# Designing a minibinder against the universal stress protein UspA

The target is the universal stress protein UspA from Actinomycetes, or possibly one domain of it.

Target sequence: MSEENRIVVGVDGSAPSLAALDWALGQAELTGATVEAVTAWEYPAFYSWEGGAISPREFESAASQTVEDAVDRAVDRRSSPPPVRTKVTQGDSAQVLLDTARDAELLVVGSRGHGGFVGALIGSVSHRCTHHSRCPVVIVHAARDTE

The starting design is a 70-residue minibinder.

Starting sequence: KYRLEIGRYDKETGEIYEPEEAEVEDIEEAEEYIEEFIEENGDDPSFKAILYNEENEPVLYVVYDPEEEQ

Predicted starting complex, target first:
């Protein structure tokens, strides 16, 4: 087949995003697709970090570590993992995901990101992806108990 | 404007068993329907929802795994 089968998954280190990554890997094993694990980061213009300033490179490095650790753990649990690429991009999370998934087979996201409150099925990033994605969106919802 | 199918699904085959169908106006209404389905069927081990546009093309999937993580 001349077309690349690509599944794009958003990873921010939250439990729903890790469930989404695991689902995407399982799907790629079944279809022969490549998984692209994507993390977006921003350097907040208004942030003052108590105890000191954090440079843009430190934000980028933290994002890289988050996605690499997530992929390493998810791949280690599999006997025959699919090919996985990681991508770390500065930008708005929804826009980065939409841009990356433009020609992808699927865009996979967790139901909520960091800090989401229980009671909402779909977070704002996932909702924007659903409204604007050219490919089907898969929202992976993982139940969890009260913390 | 959208057609929603929801029900238990077999993770090995991907088929939805005896799907419930609904017509919803937008994605937010679909979300509300899915949340109510989860509350009413909270004992089910898993479910899948598929949202189709007017051209009968799937545009959204929601996969629910009730497995507890502690």
């Amino acid at each position: 087949m001349s077309e690349e089968n690509r599944i794009v998954v958003g990873v921010d280190g939250s439990a729903p995003s890790l469930a989404a990554l695991d689902w995407a890997l399982g799907q790629a094993e079944l279809t022969g697709a490549t998984v692209e694990a994507v993390t977006a980061w921003e350097y907040p213009a208004f942030y003052s970090w108590e105890g000191g300033a954090i440079s843009p490179r430190e934000f980028e490095s933290a994002a890289s570590q988050t996605v690499e650790d997530a992929v390493d753990r998810a791949v280690d649990r599999r006997s025959s993992p699919p090919p996985v690429r990681t991508k770390v991009t500065q930008g708005d999370s929804a826009q980065v995901l939409l841009d990356t998934a433009r020609d992808a087979e699927l865009l996979v996201v967790g139901s909520r990101g960091h800090g989401g409150f229980v009671g909402a099925l779909i977070g704002s990033v996932s909702h924007r992806c659903t409204h604007h994605s050219r490919c089907p969106v898969v929202i992976v919802h993982a139940a969890r108990d009260t913390e | 404007k959208y057609r929603l199918e929801i029900g238990r699904y077999d993770k090995e085959t991907g088929e939805i068993y005896e799907p419930e169908e609904a017509e919803v106006e937008d994605i937010e209404e679909a979300e509300e329907y899915i949340e109510e389905f989860i509350e009413e069927n909270g004992d089910d081990p898993s479910f899948k929802a598929i949202l189709y546009n007017e051209e009968n093309e799937p545009v959204l999937y929601v996969v629910y795994d009730p497995e507890e993580e502690q």

The site centers on a target strand running from Val137 to Ala142. Around it lie a loop carrying Leu121 and Ile122, a helix carrying His127, Thr130 and His131, and Trp23 from another helix. The binder pairs its fourth strand with the target strand and rests its first helix alongside.

None of these binders has been made or tested, so every structure and outcome is computed. Each variant is built from the current lead, initially the starting design, and compared with it. All swaps are in the binder.

## 1. Position 38

Problem: Is the Ile38 to Phe variant predicted to bind more or less avidly than the current lead?

Solution: About equally avidly, so the lead stays. Ile38, in the binder's helix, rests against the target's His141. The larger Phe keeps that contact and also reaches the target's Leu121, but the added nonpolar contact brings no clear benefit.

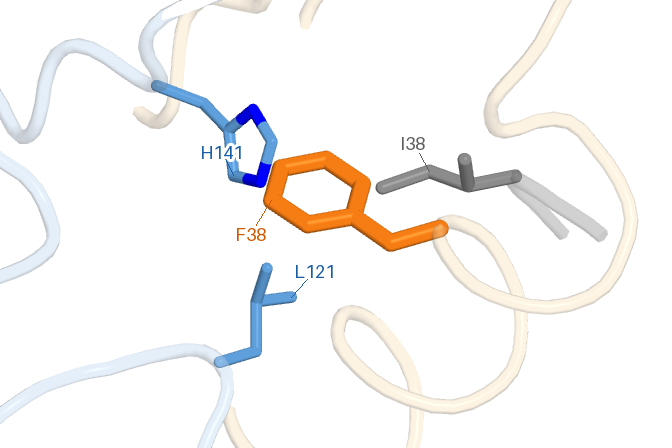
Ile38 to Phe beside the target's Leu121 and His141, with the old side chain gray, the new one orange and target residues blue. In every panel, a dashed line is a polar contact in that particular model; the text follows the consensus of the predictions, so the two can differ.

## 2. Positions 27, 60 and 67

Problem: Should the variant with Ile27 to Asn, Leu60 to Ile and Glu67 to Tyr be considered a downgrade?

Solution: Yes, a predicted downgrade, and it is set aside. The binder shifts on the target. Helix residue 27 leaves the target's Thr130 and His131 for Ile122, while strand residue 60 trades Thr130, Val137 and Ile139 for Ser126. The binder's Glu28 stops packing against the target's His127, and Tyr67, at a previously unengaged loop position, only grazes the target's Asp22. Disrupted nonpolar packing around Thr130 may be the cost, though no swap is isolated.

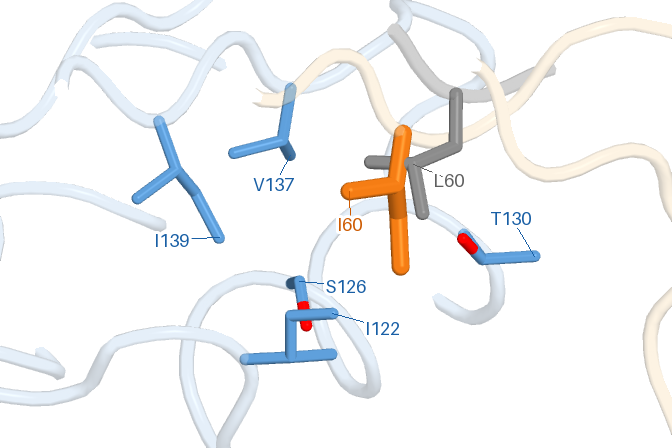
Leu60 to Ile, with the target's Ile122, Ser126, Thr130, Val137 and Ile139.

## 3. Positions 28, 60 and 68

Problem: Are Glu28 to Arg, Leu60 to Tyr and Glu68 to Lys bad news for binding?

Solution: Yes, predicted binding suffers badly, and the lead stays. The variant finds no reliable placement on the target. In the lead, the binder's Glu28 hydrogen-bonds to the target's His127, Leu60 nestles against Thr130, Val137 and Ile139, and Glu68 has no lasting contact. Tyr may be too bulky for Leu's space, but the charge reversals could also contribute.

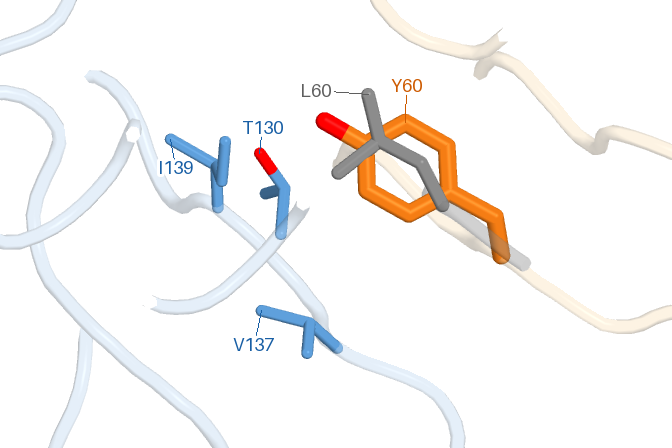
Leu60 to Tyr, with the target's Thr130, Val137 and Ile139.

## 4. Positions 35, 60 and 70

Problem: Do Glu35 to Asp, Leu60 to Pro and Gln70 to His reduce the binder's hold on the target?

Solution: Yes, the predicted hold is greatly reduced, and the variant is dropped. No dependable complex emerges. Glu35 normally lies against the target's Leu121, while Gln70 is the binder's last residue. Pro60 is the likeliest culprit, though unproven: proline distorts strands, and its neighbors Val59 and Tyr61 make backbone hydrogen bonds to the target's strand.

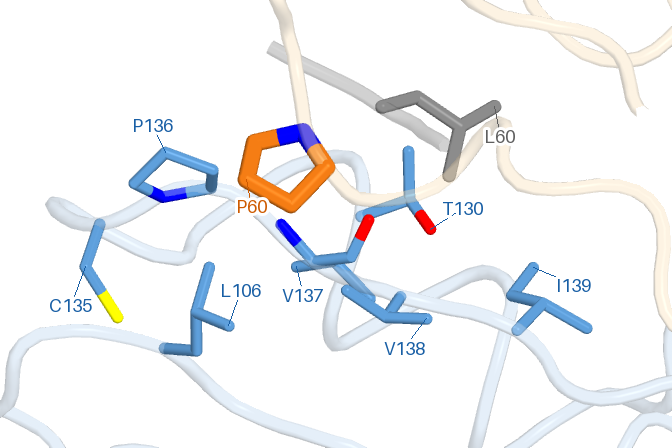
Leu60 to Pro, with the variant laid onto the earlier design's pose near the target's Thr130, Val137 and Ile139.

## 5. Position 68

Problem: Does Glu68 to Asp strengthen or weaken the complex?

Solution: Neither, by prediction, so the lead is unchanged. This position lies in the binder's tail, where neither residue keeps steady contact with the target. The swap shortens the side chain and preserves its negative charge.

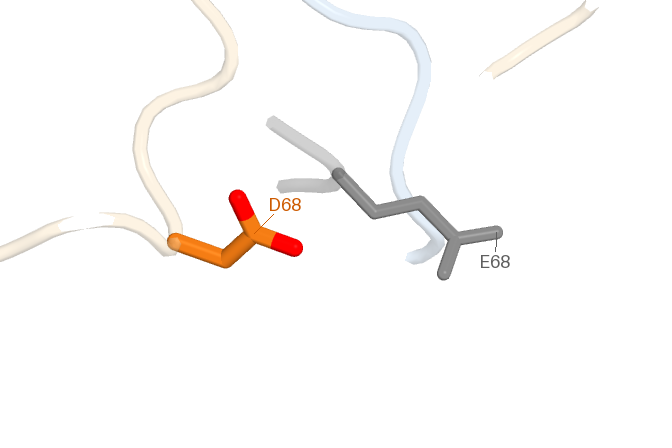
Glu68 to Asp, with the old binder laid onto the new pose and no target residue close enough to draw.

## 6. Position 63

Problem: Is the Val63 to Arg variant expected to bind more or less avidly?

Solution: Far less avidly, and it is not kept. The binder's Val63 sits against the target's Trp23 while its backbone hydrogen-bonds to Ile139 and His141. With Arg, the binder has no convincing placement. A long, charged side chain probably fits poorly in a spot suited to compact, nonpolar ones.

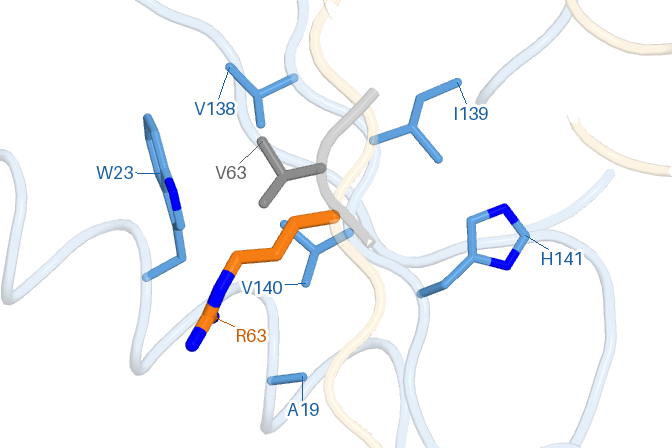
Val63 to Arg, with the target's Trp23 and Val138 through His141.

## 7. Position 63

Problem: Should the Val63 to Trp variant be considered a downgrade?

Solution: Yes, a steep predicted downgrade, so Val stays. The modelled complex is again unreliable. Trp is largely nonpolar, so greasiness alone seems insufficient here. Its broad rings may crowd the target's Trp23 and keep the strands from pairing.

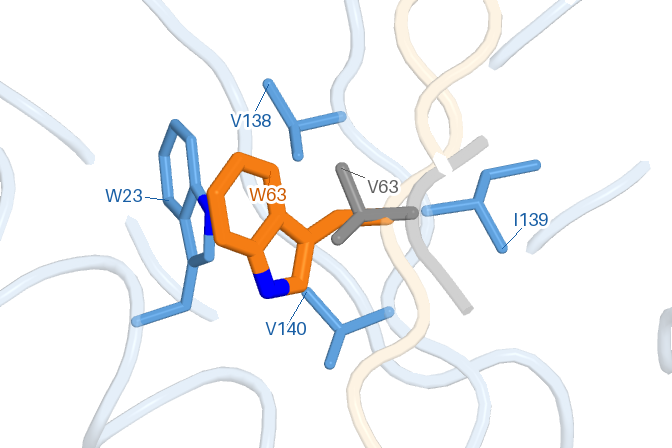
Val63 to Trp, with the target's Trp23, Val138, Ile139 and Val140.

## 8. Positions 1, 63 and 65

Problem: Are Lys1 to Gly, Val63 to Ile and Asp65 to Ile bad news for binding?

Solution: No, good news: predicted binding rises, and this variant becomes the current lead. The binder's Ile63 preserves Val's packing against the target's Trp23 and its backbone bonds to Ile139 and His141. Asp65 only brushed the target's His141, whereas Ile65 forms backbone hydrogen bonds with His141 and Ala143. Position 1 has no steady contact either way. Ile favors strand geometry and may help extend the pairing, but the credit belongs to the swaps as a group.

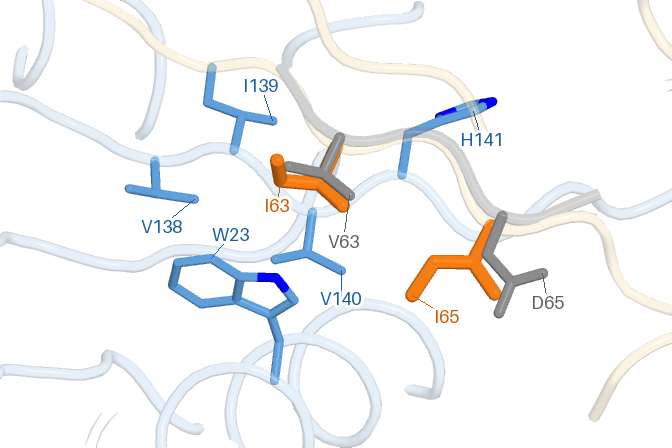
Val63 to Ile and Asp65 to Ile, with the target's Trp23 and Val138 through His141.

## 9. Positions 27, 31 and 63

Problem: Do Ile27 to Val, Glu31 to Asp and Ile63 to Phe reduce the binder's hold?

Solution: Yes, the predicted hold falls sharply, and the lead stands. No trustworthy arrangement is found. The helix swaps shorten side chains that touch the target, Ile27 at Thr130 and His131, and Glu31 at Ile122 and His127. Phe63 brings another aromatic ring toward the target's Trp23, so crowding is a plausible cause, though the helix swaps may share the blame.

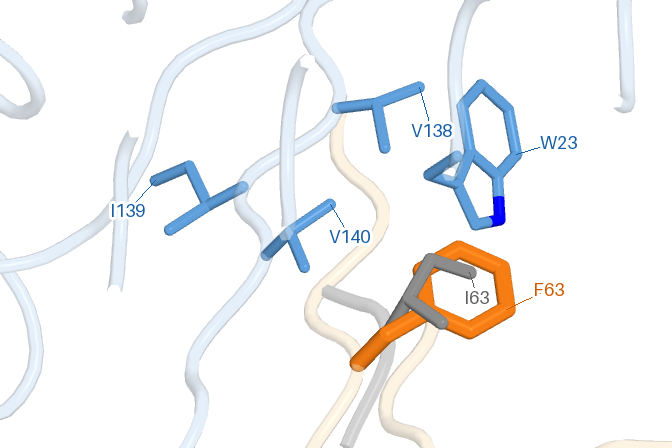
Ile63 to Phe, with the target's Trp23, Val138, Ile139 and Val140.

## 10. Positions 28, 35 and 61

Problem: Do Glu28 to Ile, Glu35 to Phe and Tyr61 to Arg strengthen or weaken the complex?

Solution: They are predicted to weaken it, and are discarded. The binder docks differently. Ile28 cannot make Glu's hydrogen bond to the target's His127 and lies against His131 instead. Residue 35 gives up the target's Leu121, including a hydrogen bond to its backbone, for Ile122, His127 and Thr130. Arg61 keeps the target's Pro136 and Val137 but loses Tyr's packing on Val138 and backbone bond to Ile139. The new contacts apparently cannot offset the lost ones.

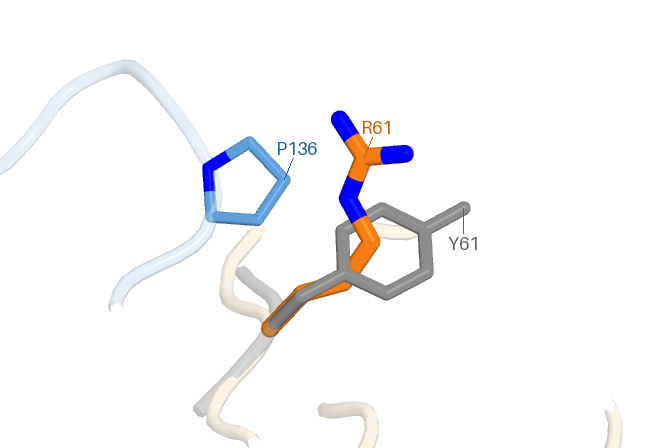
Tyr61 to Arg near the target's Pro136, with the old binder laid onto the new pose.

## 11. Positions 35, 60 and 67

Problem: Is the variant with Glu35 to Val, Leu60 to Val and Glu67 to Asp predicted to bind more or less avidly?

Solution: About equally avidly, so the lead stays. Val35 still touches the target's Leu121, without the hydrogen bond, and the binder's Glu31 now packs there too. Val60 keeps the target's Thr130 but loses Val137 and Ile139. Asp67 leaves the target's Ala143, stays against Arg144 and lies near the like-charged Asp145. The contacts do not explain why these losses cost so little, but a smaller nonpolar residue at 60 is tolerated in this combination.

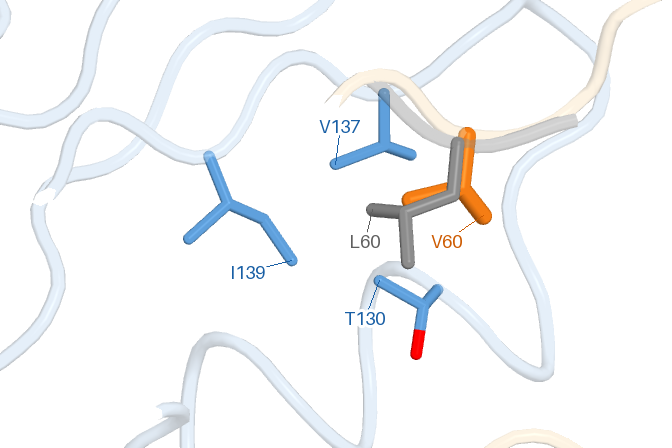
Leu60 to Val, with the target's Thr130, Val137 and Ile139.

## 12. Positions 28, 35 and 63

Problem: Should the variant with Glu28 to Asp, Glu35 to Met and Ile63 to Thr be considered a downgrade?

Solution: Yes, a large predicted downgrade, and it is not kept. Asp28 loses the hydrogen bond to the target's His127 and scarcely reaches it. Met35 packs against the target's Leu121 but cannot bond to its backbone. Thr63 retains the strand pairing and touches the target's Trp23 and Val140, while the binder's Ile65 also meets Trp23. Placing Thr's hydroxyl in nonpolar surroundings may be costly, but these modest contact changes do not clearly explain so large a drop.

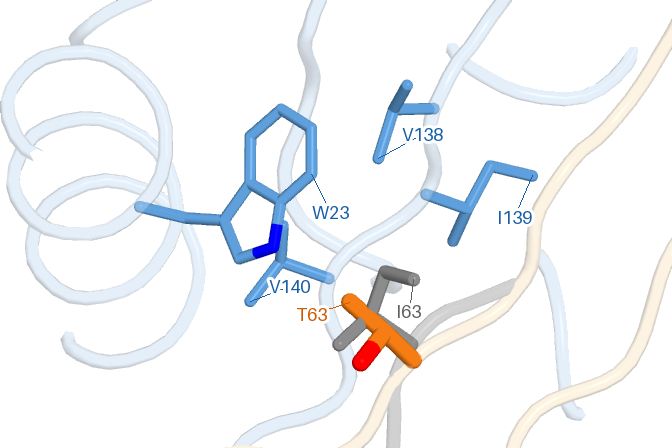
Ile63 to Thr, with the target's Trp23, Val138, Ile139 and Val140.

## 13. Position 28

Problem: Is Glu28 to Asp, on its own, bad news for binding?

Solution: No, the prediction is neutral, and Glu stays. The shorter acid trades the target's His127 for a hydrogen bond to His131, so either histidine seems an adequate partner. This suggests that the previous variant's drop involves Met35, Thr63 or the combination of swaps.

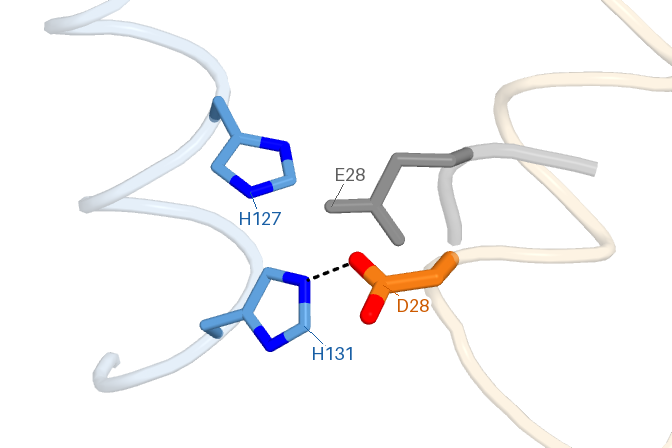
Glu28 to Asp, with the target's His127 and His131.

## 14. Position 62

Problem: Does Val62 to Lys reduce the binder's hold?

Solution: Yes, the predicted hold is much reduced, and the swap is rejected. The binder no longer docks reliably, although its Val62 only lightly touches the target's Ile139. A long, charged Lys in the middle of the pairing strand may disturb the interface or the binder's own packing.

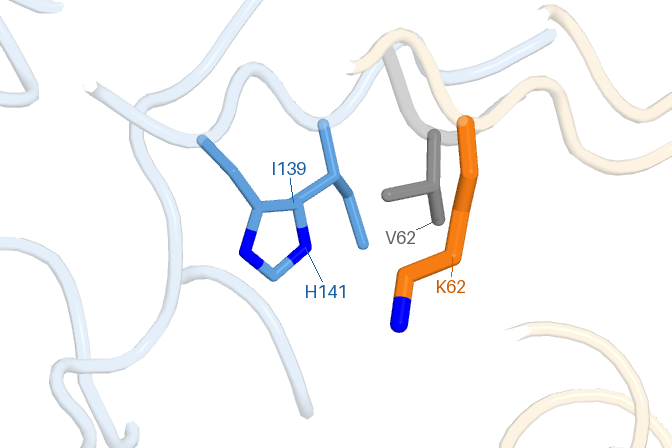
Val62 to Lys, with the target's Ile139 and His141.

## 15. Position 68

Problem: Does Glu68 to Asn strengthen or weaken the complex?

Solution: It is predicted to strengthen it, and this variant becomes the current lead. Neither side chain makes a lasting contact with the target, so the contacts offer no explanation. Since Asp is neutral in effect here, removing negative charge from this acidic tail may be what helps.

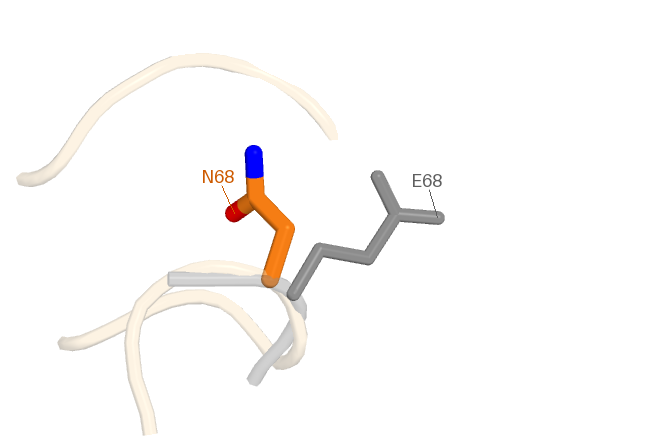
Glu68 to Asn, with no target residue close enough to draw.

## 16. Position 58

Problem: Is the Pro58 to Leu variant expected to bind more or less avidly?

Solution: Far less avidly, so Pro stays. The variant has no credible placement on the target. The binder's Pro58, in the loop just before the pairing strand, merely skims the target's Pro136. That contact hardly accounts for the loss, so proline's rigid ring may instead help position the strand.

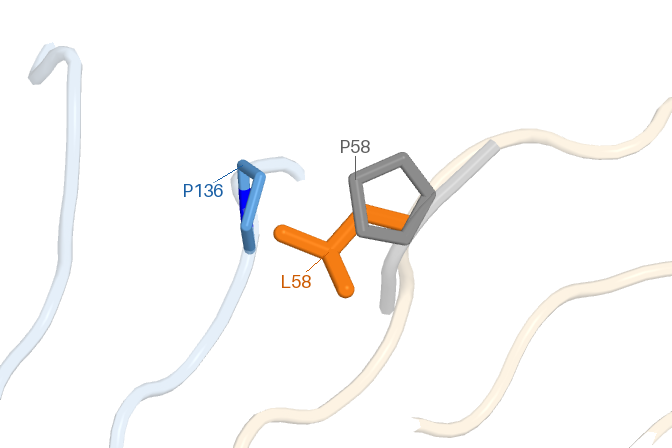
Pro58 to Leu, with the target's Pro136.

## 17. Positions 34, 59 and 70

Problem: Should the variant with Ile34 to Val, Val59 to Ser and Gln70 to Phe be considered a downgrade?

Solution: Yes, a predicted downgrade, and the lead stands. Val34 still meets the target's Leu121, and Ser59 keeps the backbone bond to Val137. Phe70 stays against the target's Ala142 and adds Arg144, but loses Gln's hydrogen bond to the Ala143 backbone. The binder's Tyr9 gains a hydrogen bond to the target's Trp23. The lost bond, a smaller residue at 34 or Ser's weaker strand preference could each contribute.

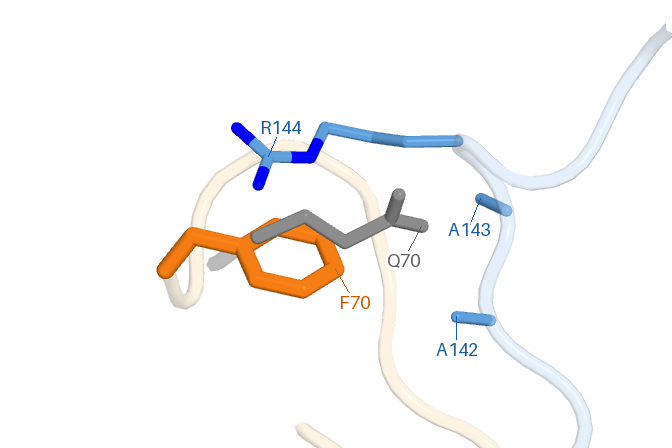
Gln70 to Phe, with the target's Ala142, Ala143 and Arg144.

## 18. Position 31

Problem: Is Glu31 to Leu bad news for binding?

Solution: No, good news: predicted binding rises, and the variant becomes the current lead. This helix position packs against the target's Ile122 before and after. The likely gain is a better chemical match, since Leu suits helices and offers Ile122 a wholly nonpolar partner in place of a charged one.

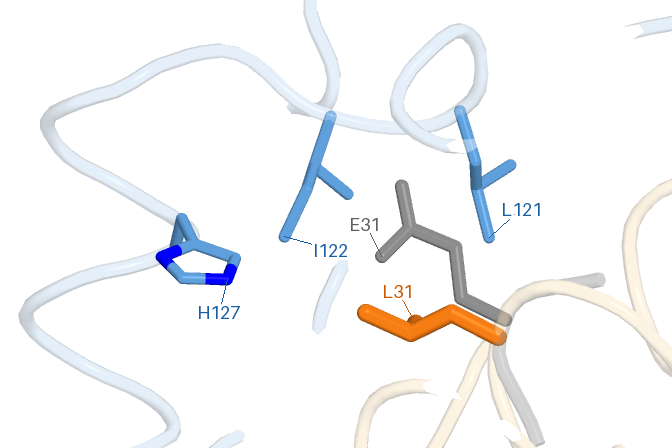
Glu31 to Leu, with the target's Leu121, Ile122 and His127.

## The resulting design

The best design overall carries Lys1 to Gly, Glu31 to Leu, Val63 to Ile, Asp65 to Ile and Glu68 to Asn. It is predicted to bind far better than the starting design, with a confidently modelled interface.

Final sequence: GYRLEIGRYDKETGEIYEPEEAEVEDIEEALEYIEEFIEENGDDPSFKAILYNEENEPVLYVIYIPENEQ

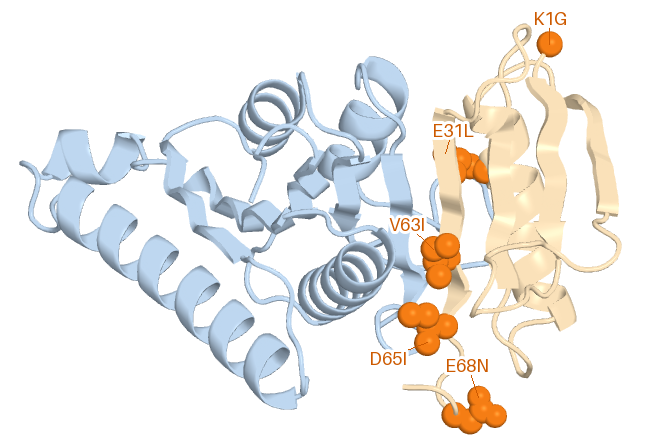
The whole final complex, with the target pale blue, the binder pale orange and side chains that differ from the start as orange spheres.

## What this target wants from a binder

The predictions favor a well-formed strand whose backbone, at binder positions 59, 61, 63 and 65, pairs with the target from Val137 to Ala143. Position 63 prefers a compact, nonpolar side chain against the target's Trp23, either Val or Ile. Position 60 suits Leu against the target's Thr130, Val137 and Ile139, with Val tolerated in one combination. The favored strand also has Pro58 at its entrance, Tyr61 against the target's Val138, Val62 against Ile139, Tyr64 against His141 and Ala143, and Ile at 65.

On the binder's helix, the predictions favor nonpolar residues: Leu31 against the target's Ile122, Ile34 against Leu121, and Ile27 against Thr130 and His131. An acid at 28 can hydrogen-bond to the target's histidines. In the tail, uncharged Asn is favored at 68, for reasons that remain uncertain.

The clearest swaps to avoid are Arg or Trp at 63, Lys at 62 and Leu at 58. Phe or Thr at 63 and Tyr, Pro or Ile at 60 are also suspect, though they appear only alongside other swaps.